Designing an antibody against a DUF3240 protein

The surface this antibody covers is formed mainly by two helical stretches of its target, a DUF3240 domain-containing protein from Pseudomonadota, along with neighbouring loops and strands. Charged and aromatic side chains lie side by side there.

The target sequence: MNVLEIFLPLDKGGGGTAESEEIERIVHELADRFGGATAFIREPAQGLWKREATIERDRIVIVEVVVRELDEAWWRDYRRQLERDFEQSEIMIRVMPCRLI

The starting antibody Fv: VH: EVQLVESGGGLVQPGGSLRLSCAASGFDLDSPRFHWVRQAPGKGLEWVASINTKWNYPSYADSVKGRFTISADTSKNTAYLQMNSLRAEDTAVYYCARYKPPEPFESPRGLFFAYWGQGTLVTVSS VL: DIQMTQSPSSLSASVGDRVTITCRASQSISGDLAWYQQKPGKAPKLLIYSASTLASGVPSRFSGSRSGTDFTLTISSLQPEDFATYYCQQYFRVGQYTFGQGTKVEIK

Here is the predicted structure of the unmutated complex.
């Protein structure tokens, strides 16, 4: 089993529902393909010192998918598509081995 | 056996409205999505709309956005396509289609249309 | 949007001929491509999914292949019942499914 985490920036000036719609689309796409997907918001990190506070930037949405086998080529193509959709030069996808009990 | 039966096609004037239905049946059917695909006479296939019935999440092709509304009644295992402000270019056979649901945790699989109905003809003409 | 360019638009061939139909995607779609057969007056029928996997009950004379963004449907020995129009379809983008314009195969 593998847990994939897709890190998407919530960078919408002025607020609104557009960021929510994009996240909803991705969650629905991945749920359709893999039978389920979860999204949660991670607030910017804040440290105890001023240096750590300066790394606080955007809220991050993490979309999580669990898969039995990793098709790395497909996920590289999917990452490229996300980079196009979000107009980002890089979208991070983290893969972590796991077991379900 | 999975079956998809479309109904509600007919002749309608430009600017008119029509409602299509897709009744699904099948003892093993567990797909949360219905899809409408149309084919104008002598032309190719065009995806029109989809709905995920589990989250009531619709999507539309640009050519129909704002004019067509897809909905579903899960208690009847039926999807609907409400077509408003019809135009001559909407004249087509409308097919209902579904894909086989993925198993949990499977690798990305085709969300291809494994199941198709017979189609229903919509003619938009004066 | 992802565009699917299919060629040729039509062809004529004799029974027993090898027939090749090509579909090109405007960007990477990985292997998320299906091929459909449609006979006159009928709904489309799935032939191939995931670029190269035969659907259940499809004769082995049908095959699919991929090279980058180029996809090929091959009929190794054309039969009279293979008279139909063939469509490719990408499903890499859910809710943005796009089809090629079709290839009509006529048997001489």
């Amino acid at each position: 089993m593998n847990v994939l985490e897709i890190f998407l920036p919530l960078d919408k000036g002025g607020g609104g529902t557009a960021e929510s719609e994009e996240i909803e689309r991705i969650v629905h796409e991945l749920a359709d393909r893999f039978g389920g997907a979860t999204a949660f918001i991670r607030e910017p990190a804040q440290g105890l010192w001023k240096r750590e506070a300066t790394i606080e930037r955007d809220r991050i949405v993490i979309v999580e998918v669990v898969v039995r086998e990793l098709d790395e080529a497909w996920w590289r193509d999917y990452r490229r598509q996300l980079e196009r959709d979000f107009e980002q030069s890089e979208i991070m996808i983290r893969v972590m081995p796991c077991r379900l009990i | 056996e999975v079956q998809l039966v479309e109904s509600g096609g007919g002749l309608v004037q430009p600017g008119g409205s029509l409602r299509l239905s897709c009744a699904a049946s099948g003892f093993d059917l567990d797909s949360p999505r219905f899809h409408w695909v149309r084919q104008a006479p002598g032309k190719g296939l065009e995806w029109v709309a989809s709905i995920n019935t589990k989250w009531n999440y619709p999507s539309y092709a640009d050519s129909v956005k704002g004019r067509f509304t897809i909905s579903a009644d899960t208690s009847k295992n039926t999807a609907y396509l409400q077509m408003n402000s019809l135009r001559a270019e909407d004249t087509a056979v409308y097919y209902c289609a579904r894909y086989k649901p993925p198993e949990p945790f499977e690798s990305p699989r085709g969300l291809f249309f494994a199941y198709w109905g017979q189609g229903t003809l919509v003619t938009v003409s004066s | 949007d992802i565009q699917m360019t299919q060629s040729p638009s039509s062809l004529s061939a004799s029974v027993g001929d090898r027939v090749t139909i090509t579909c090109r995607a405007s960007q990477s779609i990985s292997g998320d491509l299906a091929w459909y057969q449609q006979k006159p007056g009928k709904a489309p029928k799935l032939l191939i999914y995931s670029a190269s996997t035969l659907a259940s009950g499809v004769p082995s004379r049908f095959s699919g292949s991929r090279s980058g963004t180029d996809f090929t449907l091959t009929i190794s020995s054309l039969q009279p019942e293979d008279f139909a129009t063939y469509y490719c379809q990408q499903y890499f983008r859910v809710g943005q499914y796009t089809f090629g314009q079709g290839t009509k195969v006529e048997i001489k």

Numbering runs sequentially along each chain. Every structure and binding outcome here is computed, not measured. Each variant is built on, and compared with, the best design so far, the incumbent.

How does isoleucine in place of light-chain Phe92 rate as a modification to binding? Prediction: very harmful, most likely. The phenylalanine lies against the target's Trp74, Asp77, Tyr78 and Gln81, and its backbone hydrogen-bonds to target Arg33. With isoleucine, no reliable binding pose emerges. A smaller, branched side chain probably cannot fill the space the flat ring occupies.

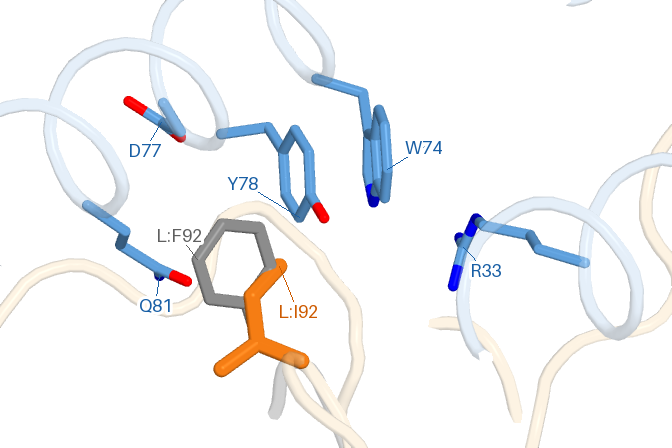
Isoleucine in place of light-chain Phe92 near target Trp74 and Tyr78, with the old side chain gray, the new orange and the target blue. Throughout, dashed lines are the polar contacts of just the one model drawn; the text goes by what most predictions agree on, which may be fewer bonds.

How is the favourability of binding affected by aspartate in place of heavy-chain Glu103, asparagine in place of light-chain Ser30 and tyrosine in place of light-chain Arg93? Prediction: it falls sharply. In the incumbent, Ser30 hydrogen-bonds to target Asp77, Arg93 forms a salt bridge with target Asp85, and Glu103 has no steady partner. The variant cannot be placed confidently. Losing the salt bridge may matter, but no replacement is isolated.

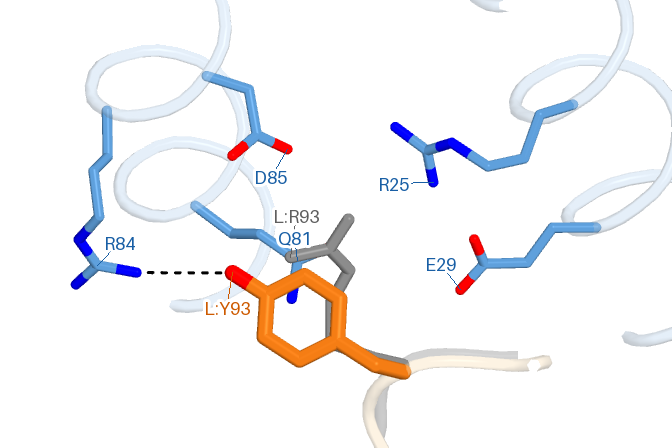
Tyrosine in place of light-chain Arg93, near target Gln81 and Asp85.

What does proline in place of light-chain Val94 do to the strength of the complex? Prediction: nothing notable. Both small nonpolar residues rest against target Glu29, which may explain the tolerance. The incumbent stays.

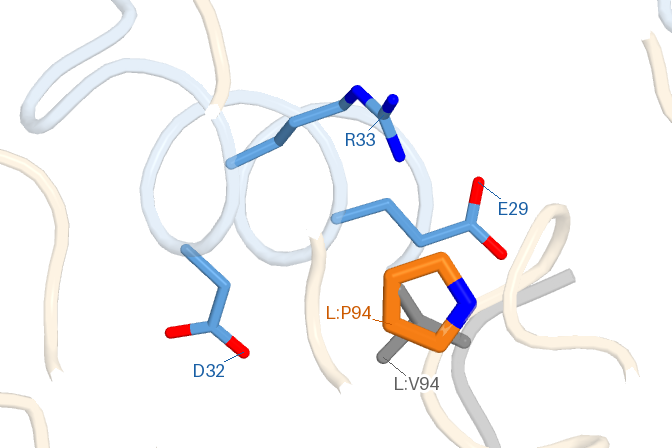
Proline in place of light-chain Val94, near target Glu29.

How should we rate arginine in place of heavy-chain Leu111 with valine in place of light-chain Asp32? Prediction: severely harmful. The leucine touches target Asp32 and Arg33, while the aspartate forms a salt bridge with that arginine and a hydrogen bond to target Trp74. No dependable pose remains. Plausibly, target Arg33 loses its countercharge just as a positive neighbour arrives.

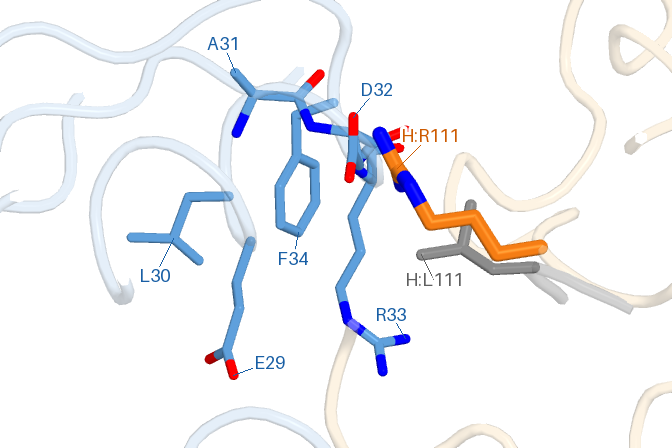
Arginine in place of heavy-chain Leu111, overlaid on the earlier pose near target Asp32 and Arg33.

Does binding become more or less favourable with phenylalanine in place of heavy-chain Tyr57 and arginines in place of light-chain Ser28 and Val94? Prediction: less favourable. The new ring keeps tyrosine's contacts with target Glu24 and His28, but Arg94 only grazes target Glu29. Arg28 gives up serine's hydrogen bond to target Asp77 and approaches target Arg80, where repulsion may contribute.

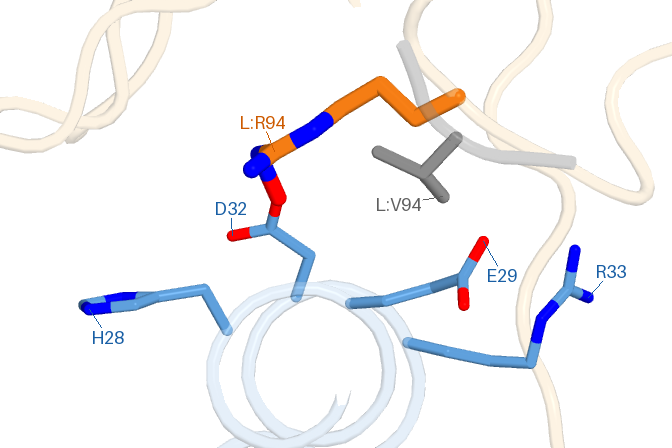
Arginine in place of light-chain Val94, near target Glu29 and Asp32.

What happens to the complex with valine in place of light-chain Ser30? Prediction: it weakens. Valine touches target Trp74 and Asp77, but lacks a hydroxyl to hydrogen-bond with the aspartate. The extra nonpolar contact apparently does not compensate.

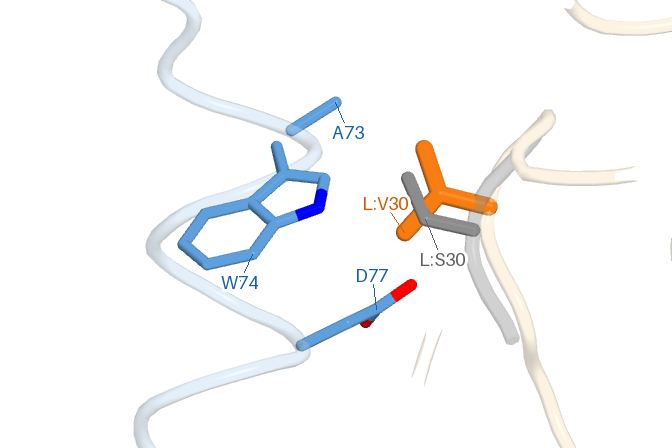
Valine in place of light-chain Ser30, near target Trp74 and Asp77.

How do leucine in place of heavy-chain Trp55 and aspartate in place of heavy-chain Pro102 rate? Prediction: beneficial, most likely, and both enter the incumbent. Leucine keeps tryptophan's contacts with target His28 and Ala31 and adds target Asp32, so a smaller side chain may fit better. Proline scarcely reached the target, and aspartate finds no steady partner. Heavy-chain Phe105 loses contacts, leaving the gain only partly explained.

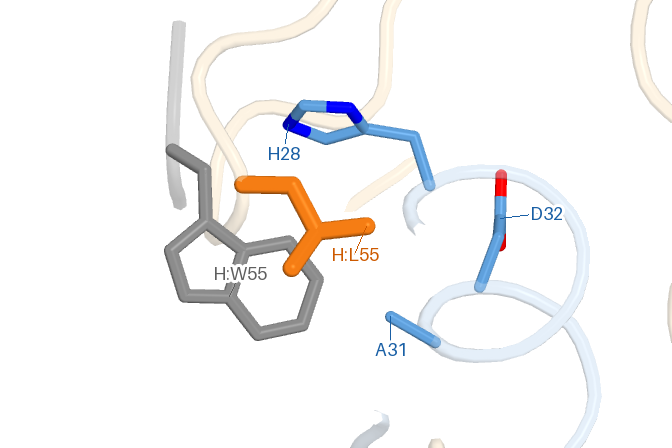
Leucine in place of heavy-chain Trp55 near target His28, Ala31 and Asp32, with the old binder overlaid on the new pose.

How is favourability affected by serine in place of heavy-chain Tyr57, asparagine in place of light-chain Val94 and tryptophan in place of light-chain Gln96? Prediction: it drops steeply. Yet serine adds a hydrogen bond to target His28, asparagine adds one to target Asp32, and position 96 still only brushes target Arg25. Losing the tyrosine ring could be costly, but the contacts do not explain so large a fall.

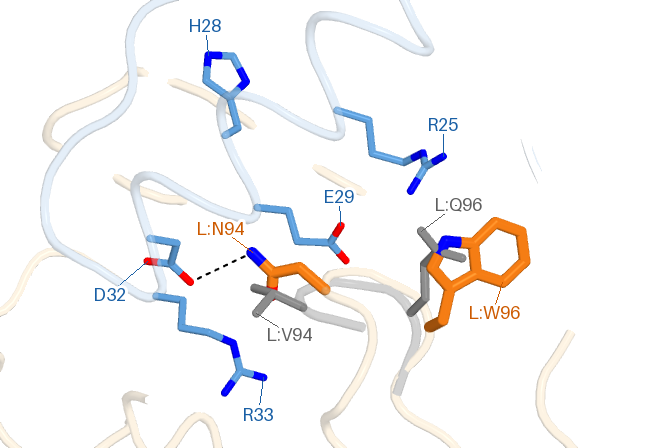
Asparagine and tryptophan in place of light-chain Val94 and Gln96, near target Arg25, Glu29 and Asp32.

What do methionine in place of heavy-chain Phe105 and tyrosine in place of heavy-chain Glu106 do to the complex's strength? Prediction: little either way. Neither old residue holds the target steadily in this incumbent, nor does methionine. Tyrosine reaches target Phe34 and Gly35 without evident benefit, and neither replacement is kept.

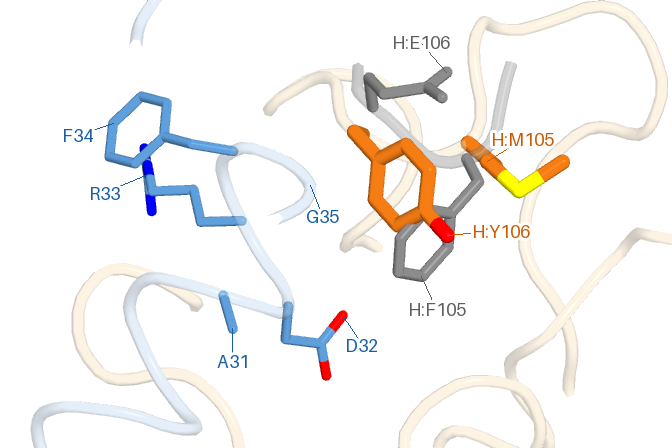
Methionine and tyrosine in place of heavy-chain Phe105 and Glu106, near target Phe34 and Gly35.

How would you rate tyrosine in place of heavy-chain Phe105, arginine in place of light-chain Ser30 and isoleucine in place of light-chain Phe92? Prediction: very harmful, with no trustworthy pose. Both original light-chain residues touch target Trp74 and Asp77. Isoleucine alone was already damaging and may suffice here, so we learn little about the other two.

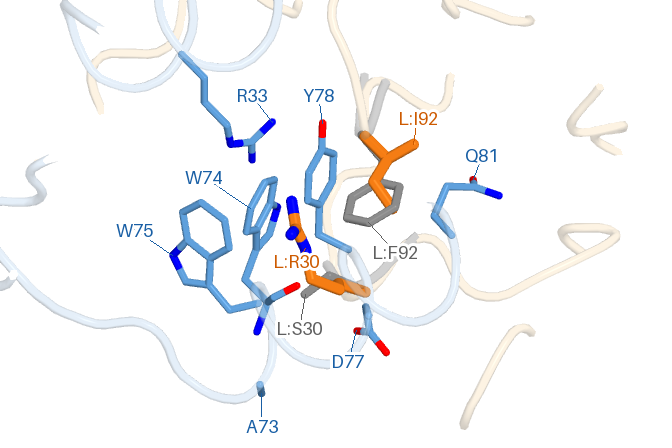
Arginine and isoleucine in place of light-chain Ser30 and Phe92, overlaid on the earlier pose near target Trp74, Asp77 and Tyr78.

Which way does favourability move with tryptophan in place of heavy-chain Leu55, arginine in place of light-chain Gln27 and phenylalanine in place of light-chain Tyr91? Prediction: down. Tryptophan gives up the contact with target Asp32. Arginine loses glutamine's hydrogen bond to target Gln81 and sits near the like-charged target Arg84. Either could hurt, whereas position 91 keeps its backbone bond to target Arg33.

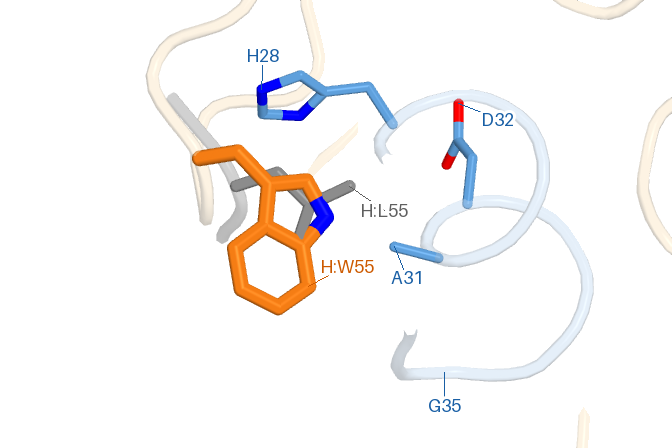
Tryptophan in place of heavy-chain Leu55, near target His28, Ala31 and Asp32.

What do glycine in place of heavy-chain Glu106, glutamine in place of heavy-chain Arg109 and proline in place of light-chain Val94 do to the complex? Prediction: they strengthen it, and all three are carried forward. The two heavy-chain positions previously lacked steady partners. Now Gly106 makes backbone-to-backbone hydrogen bonds with target Phe34 and Arg68, and Gln109 with target Arg33. Flexibility and one less positive charge may let this loop settle. Proline still touches target Glu29 but loses valine's backbone bond to it. Its earlier neutrality points tentatively to the heavy-chain pair.

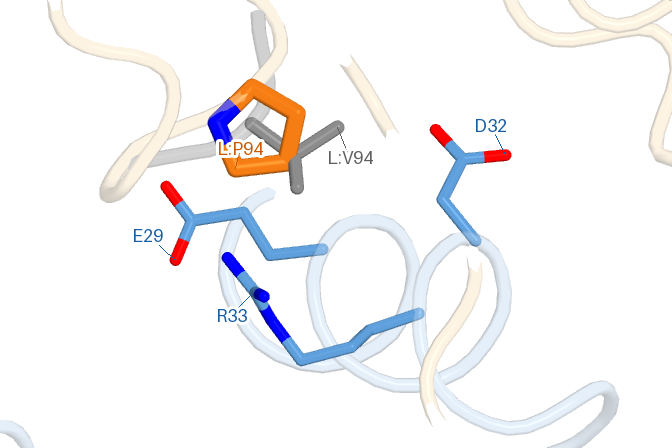
Proline in place of light-chain Val94, near target Glu29, Asp32 and Arg33.

How does phenylalanine in place of heavy-chain Leu111 rate alongside glycine in place of light-chain Asp32? Prediction: harmful, most likely. The ring adds target Asp32 to leucine's contact with target Arg33, but glycine forfeits both the salt bridge to that arginine and the hydrogen bond to target Trp74. Those losses are the likelier cause.

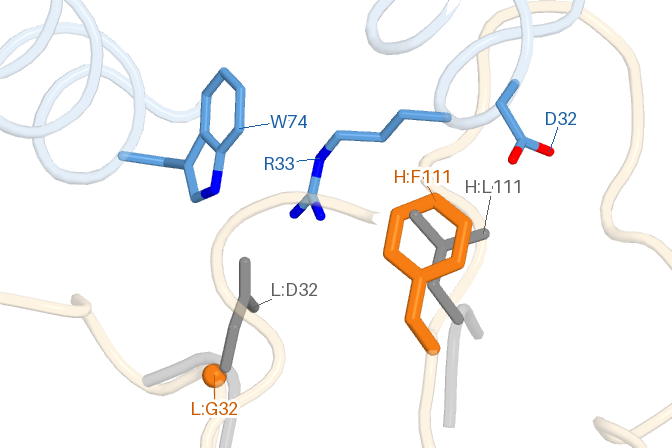
Phenylalanine in place of heavy-chain Leu111 and glycine in place of light-chain Asp32, near target Asp32, Arg33 and Trp74.

How does favourability respond to tyrosine in place of heavy-chain Gly106, histidine in place of light-chain Arg93 and phenylalanine in place of light-chain Pro94? Prediction: it goes down. Tyrosine keeps glycine's backbone bonds and reaches target Met1, Val66, Val67 and Leu100, though heavy-chain Phe105 loses contacts. Phe94 adds a contact with target Arg33. Histidine, shorter and mostly uncharged, loses the salt bridges to target Glu29 and Asp85, which may outweigh the added packing.

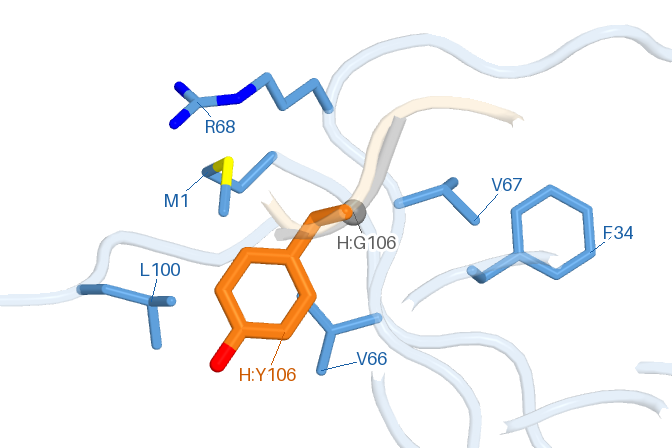
Tyrosine in place of heavy-chain Gly106, near target Met1, Val66, Val67 and Leu100.

What does aspartate in place of heavy-chain Ser107 do to the strength of the complex? Prediction: nothing notable, so serine stays. Aspartate turns a glancing contact with target Arg68 into a salt bridge, but heavy-chain Phe105 loses its backbone hydrogen bond to the same residue. The two effects may cancel.

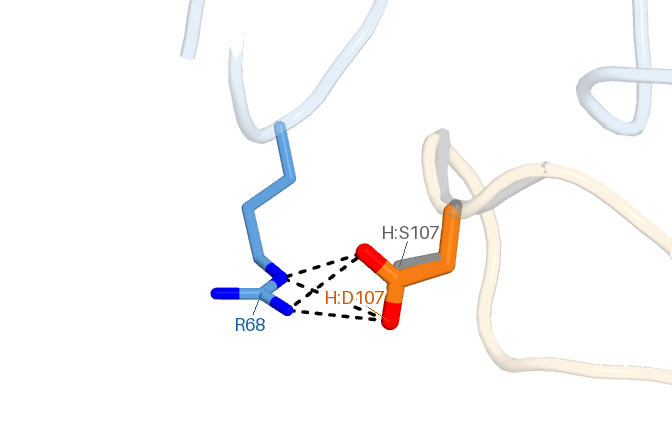
Aspartate in place of heavy-chain Ser107, near target Arg68.

How do histidine, phenylalanine and threonine rate in place of heavy-chain Arg33, Gly106 and Ser107, respectively? Prediction: harmful. Histidine hydrogen-bonds to target Asp32 but loses arginine's salt bridge. Phe106 reaches target Met1, Val66 and Leu100 while giving up the backbone bond to target Phe34, and threonine gains one to target Gly35. The lost charge pair and the rearranged loop are both suspects.

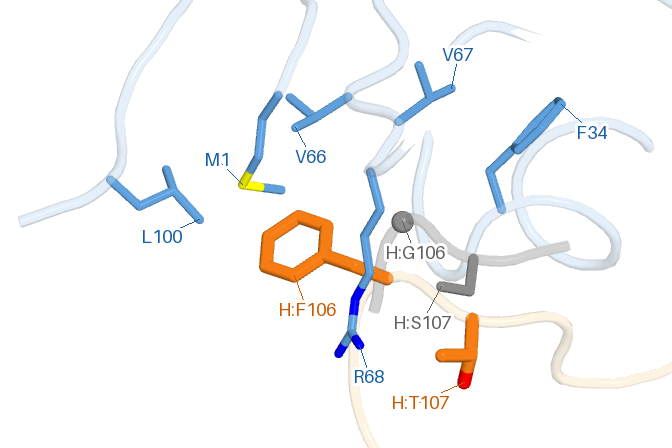
Phenylalanine and threonine in place of heavy-chain Gly106 and Ser107, near target Phe34, Val66 and Arg68.

How is the favourability of binding affected by serine in place of light-chain Gly95? Prediction: it goes up, and serine joins the incumbent. Glycine has no steady contact, whereas serine touches and hydrogen-bonds to both target Arg25 and Glu29. A hydroxyl can donate and accept hydrogen bonds, which probably suits these oppositely charged neighbours.

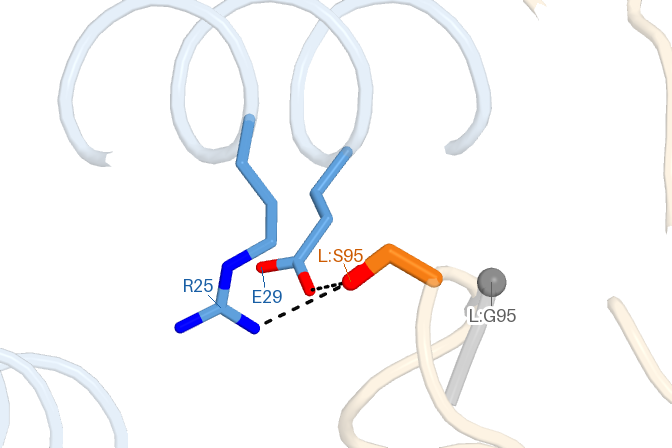
Serine in place of light-chain Gly95, near target Arg25 and Glu29.

What do leucine in place of heavy-chain Phe105 and tyrosine in place of light-chain Phe92 do to the complex? Prediction: they weaken it greatly. Leucine loses the ring's contacts with target Val66 and Leu100. Tyrosine stays against target Trp74 and Tyr78, hydrogen-bonding to the latter's backbone, but loses target Asp77 and Gln81. The added hydroxyl may shift the ring, although either replacement could be responsible.

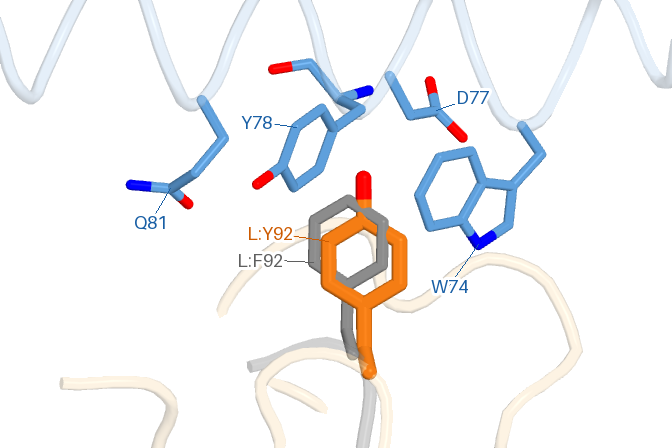
Tyrosine in place of light-chain Phe92, near target Trp74, Asp77, Tyr78 and Gln81.

The best design overall carries heavy-chain Leu55, Asp102, Gly106 and Gln109 with light-chain Pro94 and Ser95. It is predicted to bind far better than the start, with a confidently modelled interface.

Its sequence: VH: EVQLVESGGGLVQPGGSLRLSCAASGFDLDSPRFHWVRQAPGKGLEWVASINTKLNYPSYADSVKGRFTISADTSKNTAYLQMNSLRAEDTAVYYCARYKPDEPFGSPQGLFFAYWGQGTLVTVSS VL: DIQMTQSPSSLSASVGDRVTITCRASQSISGDLAWYQQKPGKAPKLLIYSASTLASGVPSRFSGSRSGTDFTLTISSLQPEDFATYYCQQYFRPSQYTFGQGTKVEIK

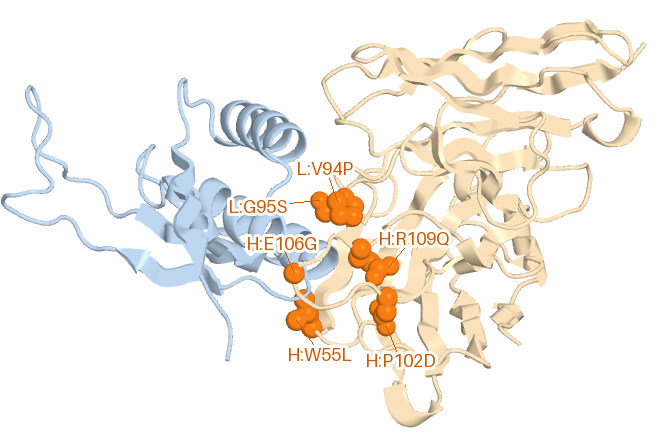
The final complex, with the target pale blue, the binder pale orange and side chains that differ from the start as orange spheres.

So what does this target want? The clearest predictions favour phenylalanine at light-chain 92 against target Trp74 and Tyr78, and small hydrogen-bonding serines at light-chain 30 and 95, facing target Asp77 and the Arg25–Glu29 pair respectively. Evidence from combined replacements favours keeping the charge pairs: light-chain Asp32 with target Arg33, heavy-chain Arg33 with target Asp32, and light-chain Arg93 with target Glu29 and Asp85. It also favours heavy-chain Leu55 and Tyr57 beside target His28, and a loop in which heavy-chain Gly106 and Gln109 bond to the target's backbone while Phe105 covers target Val66 and Leu100.

The predictions discourage altering light-chain Phe92, removing those salt bridges, or placing arginine near the target's own arginines. They give little reason to add bulk merely for more contact.